User: Which surface of the target, a rhodanese-like domain-containing protein from Fulvivirga, does this two-helix minibinder cover?

Target: MNSREFVELYNSTPFAILLDVRTEKEFKLEALKGALNIPSTQLDELKKLDKSKSYFIHCRMGGRSAMVSMIMAQEGFSHIYNLNEEFSKLQAQSIDGDLRARKAS

Starting binder: EEEEEEEEDAEEEAEFVREIFRSRMRYFRRKERRFLRSGNRRALRALRRYKSLFVRLIRRILRRLRRR

A model of the two together, with the target as the first chain:
């Protein structure tokens, strides 16, 4: 899905989880407010997640998040939404890194 | 400068994607051996179908990254 669709659904989904699968270094330098970081090199961490919840997955350019999305689907996650666009387009949907602030306007 | 930077970003992402793929292929081999030993043909067929989808996915992703 594109960034507009992604944010629209994220803001309308109760208890939605924003999952950033970029490296810790990328996440530390620049991250969206409230995002959970599970780097694509640490996929064993997915075992700790509640598979019934809704996950909105992104990375830098859409490659890593697409791979992780397919892995999560095979592992029994029920509600997975993958961003097919660059992180910069997702950031452009935010107000100061906050996707939720966009909804309020 | 911007065009070269975008190309470097795409190559970096491609390397991350290939790393995930290699790790997942090791996982598939381990599971395949286990299912073969136990004779679980249903699980083996499902695993091979999933592997096939995963291979098609990575090819599509890498093609897209090169077009940037």
């Amino acid at each position: 899905m594109n960034s507009r669709e992604f944010v629209e659904l994220y803001n309308s989904t109760p208890f939605a989880i924003l999952l950033d699968v970029r490296t810790e270094k990328e996440f530390k330098l620049e991250a969206l407010k409230g995002a959970l970081n599970i780097p694509s090199t640490q996929l064993d961490e997915l075992k700790k997640l509640d598979k019934s919840k809704s996950y909105f997955i992104h990375c830098r350019m859409g490659g890593r998040s697409a791979m992780v999305s397919m892995i999560m689907a095979q592992e029994g996650f029920s509600h997975i939404y993958n961003l097919n666009e660059e992180f910069s387009k997702l950031q452009a949907q935010s107000i100061d890194g906050d996707l939720r602030a966009r909804k309020a306007s | 400068e911007e065009e070269e930077e975008e190309e470097e970003d795409a190559e970096e992402e491609a390397e991350f994607v290939r790393e995930i793929f290699r790790s997942r292929m090791r996982y598939f081999r381990r599971k395949e051996r286990r299912f073969l030993r136990s004779g679980n043909r249903r699980a083996l067929r499902a695993l091979r179908r999933y592997k096939s989808l995963f291979v098609r996915l990575i090819r599509r992703i890498l093609r897209r990254l090169r077009r940037r």

Expert: It covers a target helix bearing G63, R64, M67, M70 and I71, the R60–M61 loop leading into it, and neighbours such as S40 and E86. All structures and effects on binding here are a prediction model's presumably sensible estimates, not measurements. Each variant is compared with the working design, the best so far.

User: What happens with E3Q and E13D, both in helix 1?

Expert: The variant ranks far lower, with no reliable binding arrangement. E3 has no lasting target contact, but E13 lies against the target's M61, hydrogen-bonds to the backbone of its G63 and R64, and forms a salt bridge with that arginine. Aspartate keeps the charge but is one carbon shorter, so it may not reach.

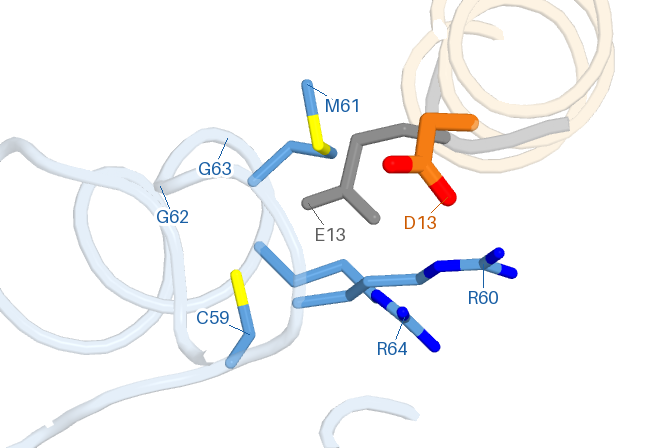
E13D beside target residues C59 to R64, with the old side chain gray, the new one orange and the target blue. In every panel, a dashed line is a polar contact in that particular model; the description keeps to bonds found in a majority of the models.

User: And E13M with F21Y?

Expert: This scores far below the working design, and the model cannot place it with confidence. F21, also in helix 1, only grazes the target's M67. Methionine has roughly glutamate's length but no carboxylate, so losing E13's polar bonds is the likelier cause.

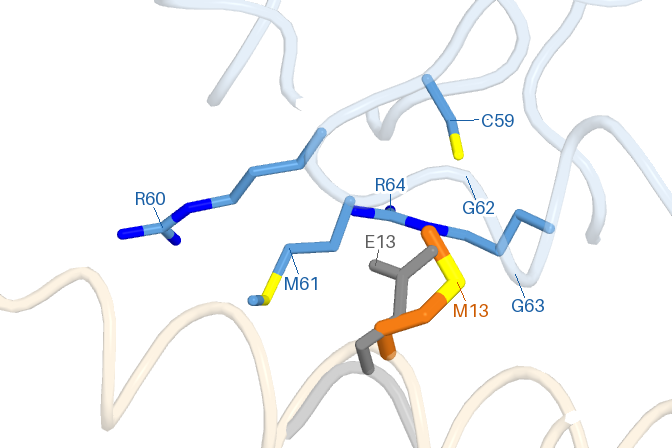
E13M, laid onto the earlier design's pose, near target residues C59 to R64.

User: What about D9W in helix 1 and R64T in helix 2?

Expert: The pair comes out behind in the prediction. Tryptophan still rests on the target's R60 but gives up D9's salt bridge, a plausible cost that a new contact from binder L53 to target M70 does not offset. Binder position 64 has no steady contact before or after.

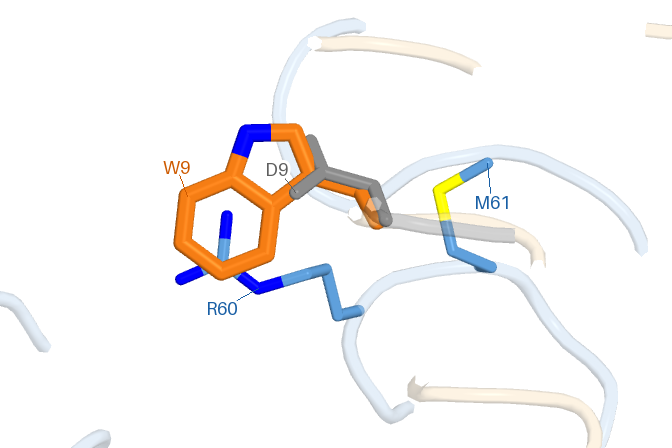
D9W with the target's R60 and M61.

User: How do A10M, R64Q and R68D fare?

Expert: They rank lower. In helix 1, M10 presses on the target's M61, which alanine only brushes, and binder position 64 stays unengaged. At the binder's tail, R68D removes a salt bridge to the target's E86 and turns the charge negative, which may outweigh the added packing.

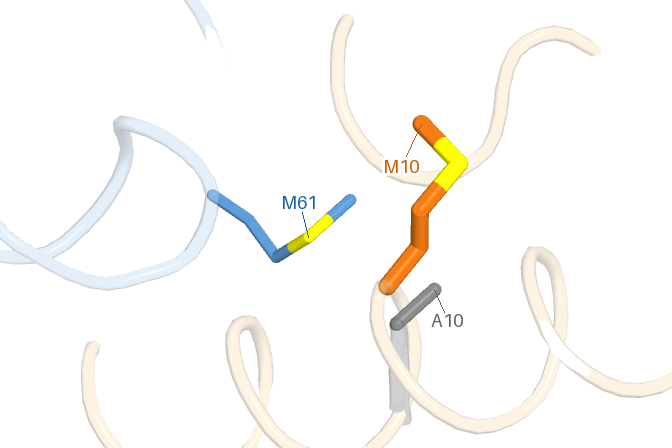
A10M next to the target's M61.

User: What do E12R, E13A and L57K do?

Expert: The variant falls far behind in the prediction, with no dependable pose. E12 makes no steady contact, alanine cannot form E13's side-chain bonds, and lysine puts a charge where helix 2's L57 meets the target's M67 and M70. Losing E13 is the common thread among the variants the model cannot place, though it never changes alone.

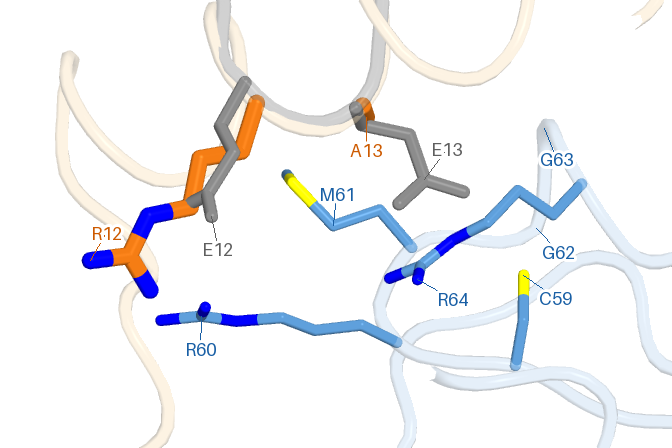
E13A and E12R, laid onto the earlier design's pose, by target residues C59 to R64.

User: And F16M with I20W, midway along helix 1?

Expert: Together they score far below the working design. M16 keeps the target's R64 but loses T23. I20 sits among the target's S40, R64 and M67, whereas tryptophan meets T41, L43, M67 and I71. Binder R24 also loses I71 and its salt bridge to E75, suggesting that the bulky ring displaces the helix.

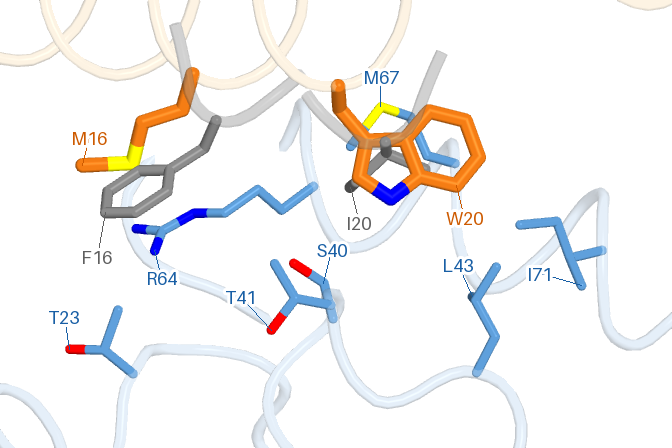
I20W and F16M among the target's T23, S40, T41, L43, R64, M67 and I71.

User: What about I20V with L57K?

Expert: That ranks lower. The smaller valine keeps the target's S40 and M67 but loses R64. K57 holds only M70, and binder I61 also slips off M67. Thinner hydrophobic cover over that methionine may be the cost, but the swaps are not separated here.

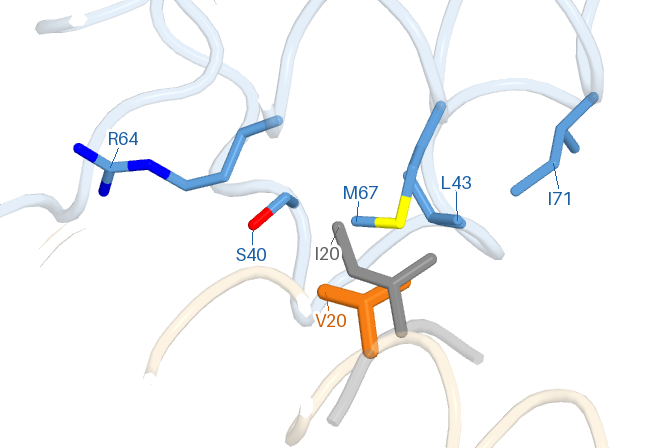
I20V near the target's S40, L43, R64, M67 and I71.

User: And I20N with R64Q?

Expert: It comes out behind in the prediction. N20 gains a hydrogen bond to the target's S40 but leaves its R64, while binder V17 and L57 lose M67. Binder Q64 has no steady partner. A polar amide seems a poor fit beside this greasy patch.

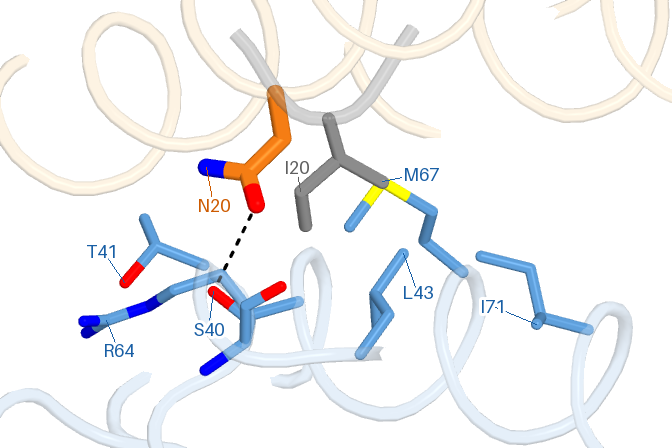
I20N with the target's S40, R64, M67 and nearby residues.

User: How about D9Y, S23L and R68M?

Expert: This variant ranks higher and becomes the working design. Y9 trades the salt bridge for packing on both the target's R60 and M61. Helix 1's L23 reaches T41, which serine does not, and binder E19 joins it there. M68 gives up its salt bridge but lies against M61 and E86. Broader packing probably explains the shared gain, even though binder E6 now sits near the like-charged E86.

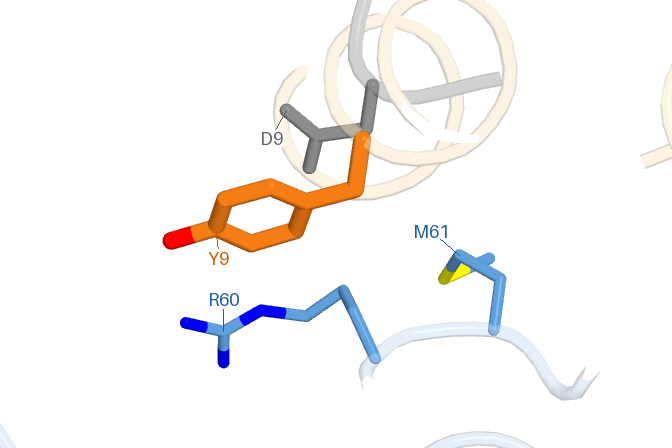
D9Y beside the target's R60 and M61.

User: From there, what do Y9N and E19D do?

Expert: They score below the new working design. N9 hydrogen-bonds to the target's R60 but loses M61, and the shorter D19 lets go of T41. The clash of charges between binder E6 and target E86 disappears, yet the lost packing seems to matter more.

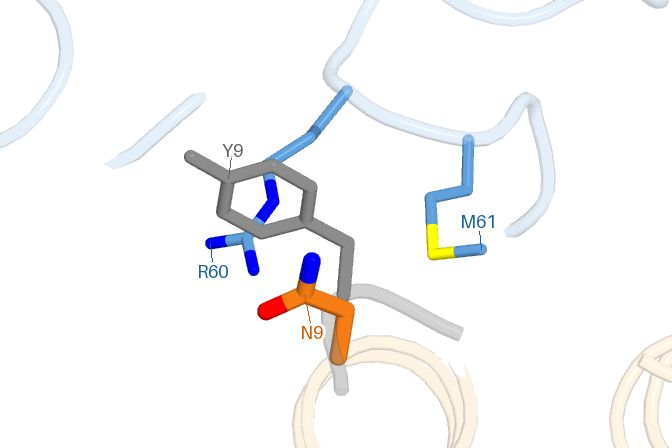
Y9N with the target's R60 and M61.

User: What about I58F and L65F in helix 2?

Expert: The variant ranks about level, so it is not kept. F58 contacts the target's M67 as isoleucine does, and F65 settles on M61 and G63, where leucine only skims M61. However, binder M68 loses M61, and Y50 leaves M70 while gaining a hydrogen bond to Q74. Gains and losses may cancel.

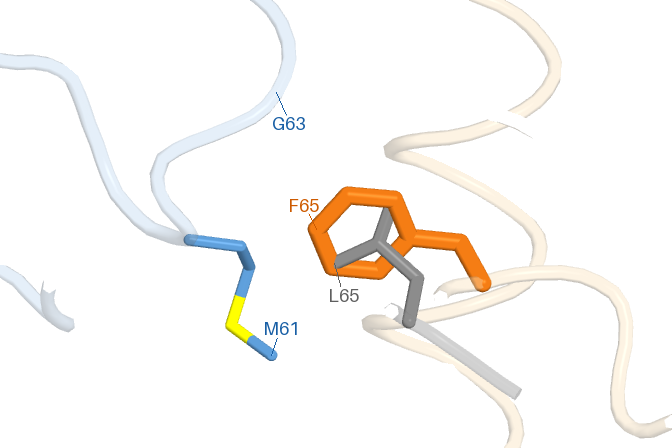
L65F next to the target's M61 and G63.

User: And E6R with Y50Q?

Expert: This comes out ahead in the prediction, and both swaps carry forward. Early in helix 1, R6 turns repulsion from the target's E86 into a salt bridge. In helix 2, Q50 gives up tyrosine's packing and hydrogen bond with M70, but stays on Q74 and bonds to it through the backbone. The charge reversal is the more obvious explanation, though neither swap is tested alone.

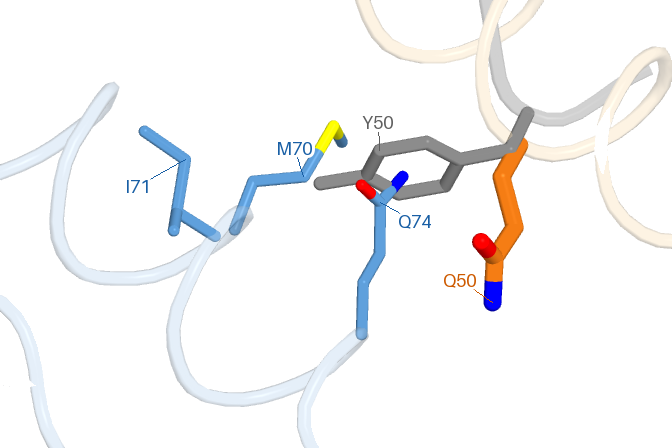
Y50Q near the target's M70, I71 and Q74.

User: What happens with R24P, L57M and M68Y?

Expert: They rank far lower. Helix 1's R24, although near the target's positive K47, lies on I71, hydrogen-bonds to Q74 and pairs with E75. Proline barely reaches I71 and tends to disrupt helices, which might explain why binder E19 and L23 leave T41. M57 also loses the target's M67, and Y68 has no lasting contact, so several losses coincide.

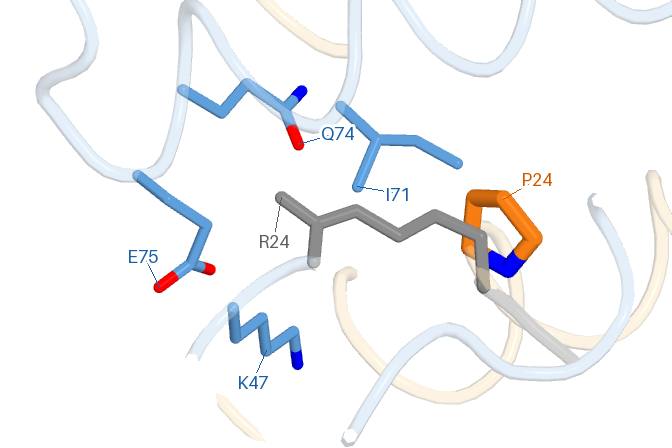
R24P with the target's K47, I71, Q74 and E75.

User: And R6K with E19T?

Expert: The prediction puts this roughly even with the working design, which stays. K6 preserves the salt bridge to the target's E86 and adds contact with M61, while T19 hardly meets T41. Either positive side chain appears to serve at position 6.

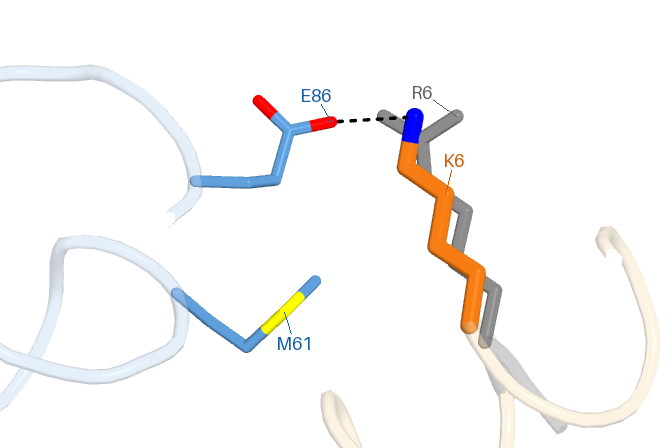
R6K beside the target's M61 and E86.

User: What about L53E and R64K, both in helix 2?

Expert: They score about the same and are not adopted. E53 still rests on the target's M70, presumably through its carbon stem. Binder R64, which by now hydrogen-bonds to the backbone of the target's M61 and G62, becomes a lysine that bonds to N84. Binder Y27 adds a hydrogen bond to E75. Both swapped positions look adaptable.

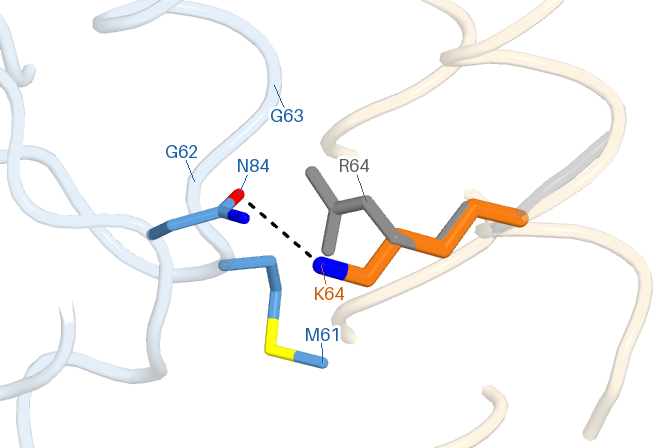
R64K near the target's M61, G62, G63 and N84.

User: How do F16E and I20V fare?

Expert: The ranking is essentially unchanged, and the working design stands. E16 loses the target's T23 but stays on its R64. V20 leaves that arginine and touches S40, T41 and M67, while binder V17 picks the arginine up. With valine tolerated here, L57K looks the likelier cause of the earlier I20V variant's drop, although the surrounding design differs.

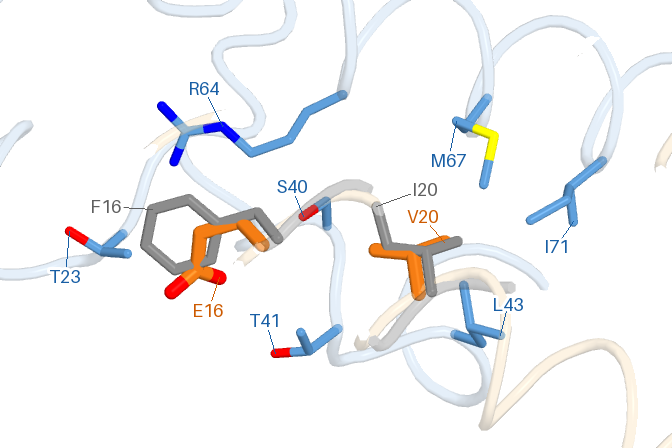
I20V and F16E among the target's T23, S40, T41, R64, M67 and their neighbours.

User: And Y9E with Q50T?

Expert: This variant comes out behind in the prediction. E9 keeps the target's M61 but loses R60, with no salt bridge despite their opposite charges. T50 touches Q74 without the backbone hydrogen bond, and binder L53 loses M70. Either swap could be responsible.

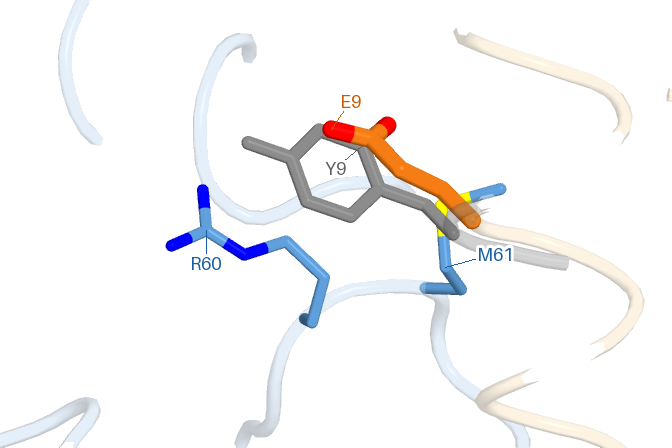
Y9E with the target's R60 and M61.

User: What about I20L and Y27I in helix 1?

Expert: They rank on a par with the working design and are left out. L20 keeps the target's S40 and M67, exchanging R64 for L43 and I71, while binder I58 loses M67. Position 27 is marginal either way, with tyrosine grazing K47 and E75 and isoleucine grazing L43. Position 20 seems to accept several modest aliphatic side chains.

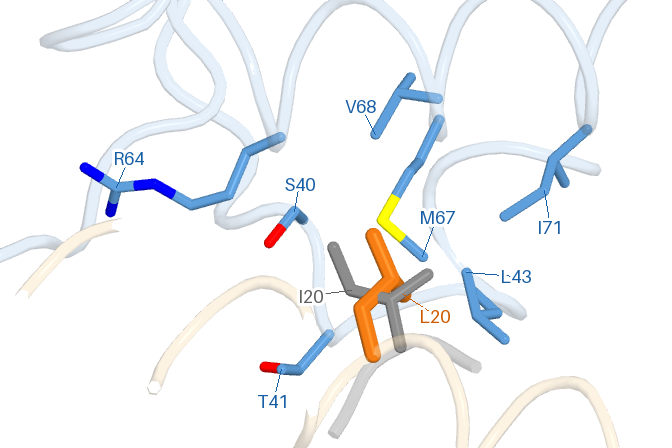
I20L surrounded by the target's S40, L43, R64, M67, I71 and adjacent residues.

User: Which design is best overall, and what does this target want?

Expert: The best carries E6R, D9Y, S23L, Y50Q and R68M. It ranks far higher than the start, with a confidently predicted interface.

Final binder: EEEEEREEYAEEEAEFVREIFRLRMRYFRRKERRFLRSGNRRALRALRRQKSLFVRLIRRILRRLRRM

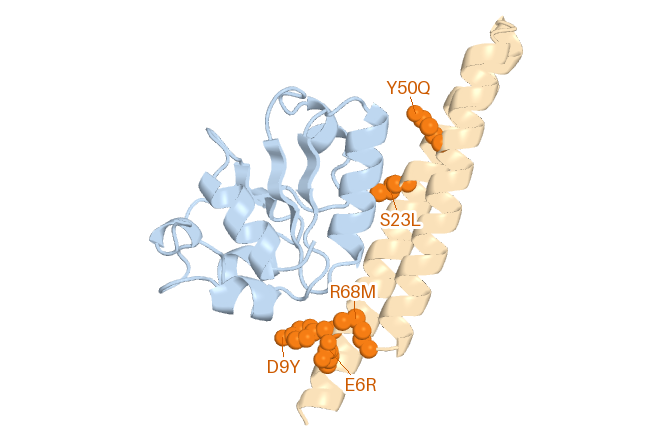
The final complex, with the target pale blue, the binder pale orange and side chains that differ from the start as orange spheres.

The predictions favor glutamate at binder position 13, bonded to the backbone of the target's G63 and R64 and paired with that arginine. They favor hydrophobic cover over the target's M67, M70 and I71 from binder V17, F54, L57, I58 and I61, with isoleucine, leucine or valine at 20.

Around that core, they favor a positive side chain at 6 for the target's E86, tyrosine at 9 across R60 and M61, and arginine at 24 for Q74 and E75. L23 on the target's T41, Q50 on Q74 and M68 on M61 also belong to the higher-ranking combinations. Binder positions 16, 27, 53, 58, 64 and 65 allow some variation.

The predictions argue against replacing E13, and against tryptophan or asparagine at 20, proline at 24, lysine at 57 and acidic residues near the target's E86. Since the swaps always come in groups, each single preference remains an inference.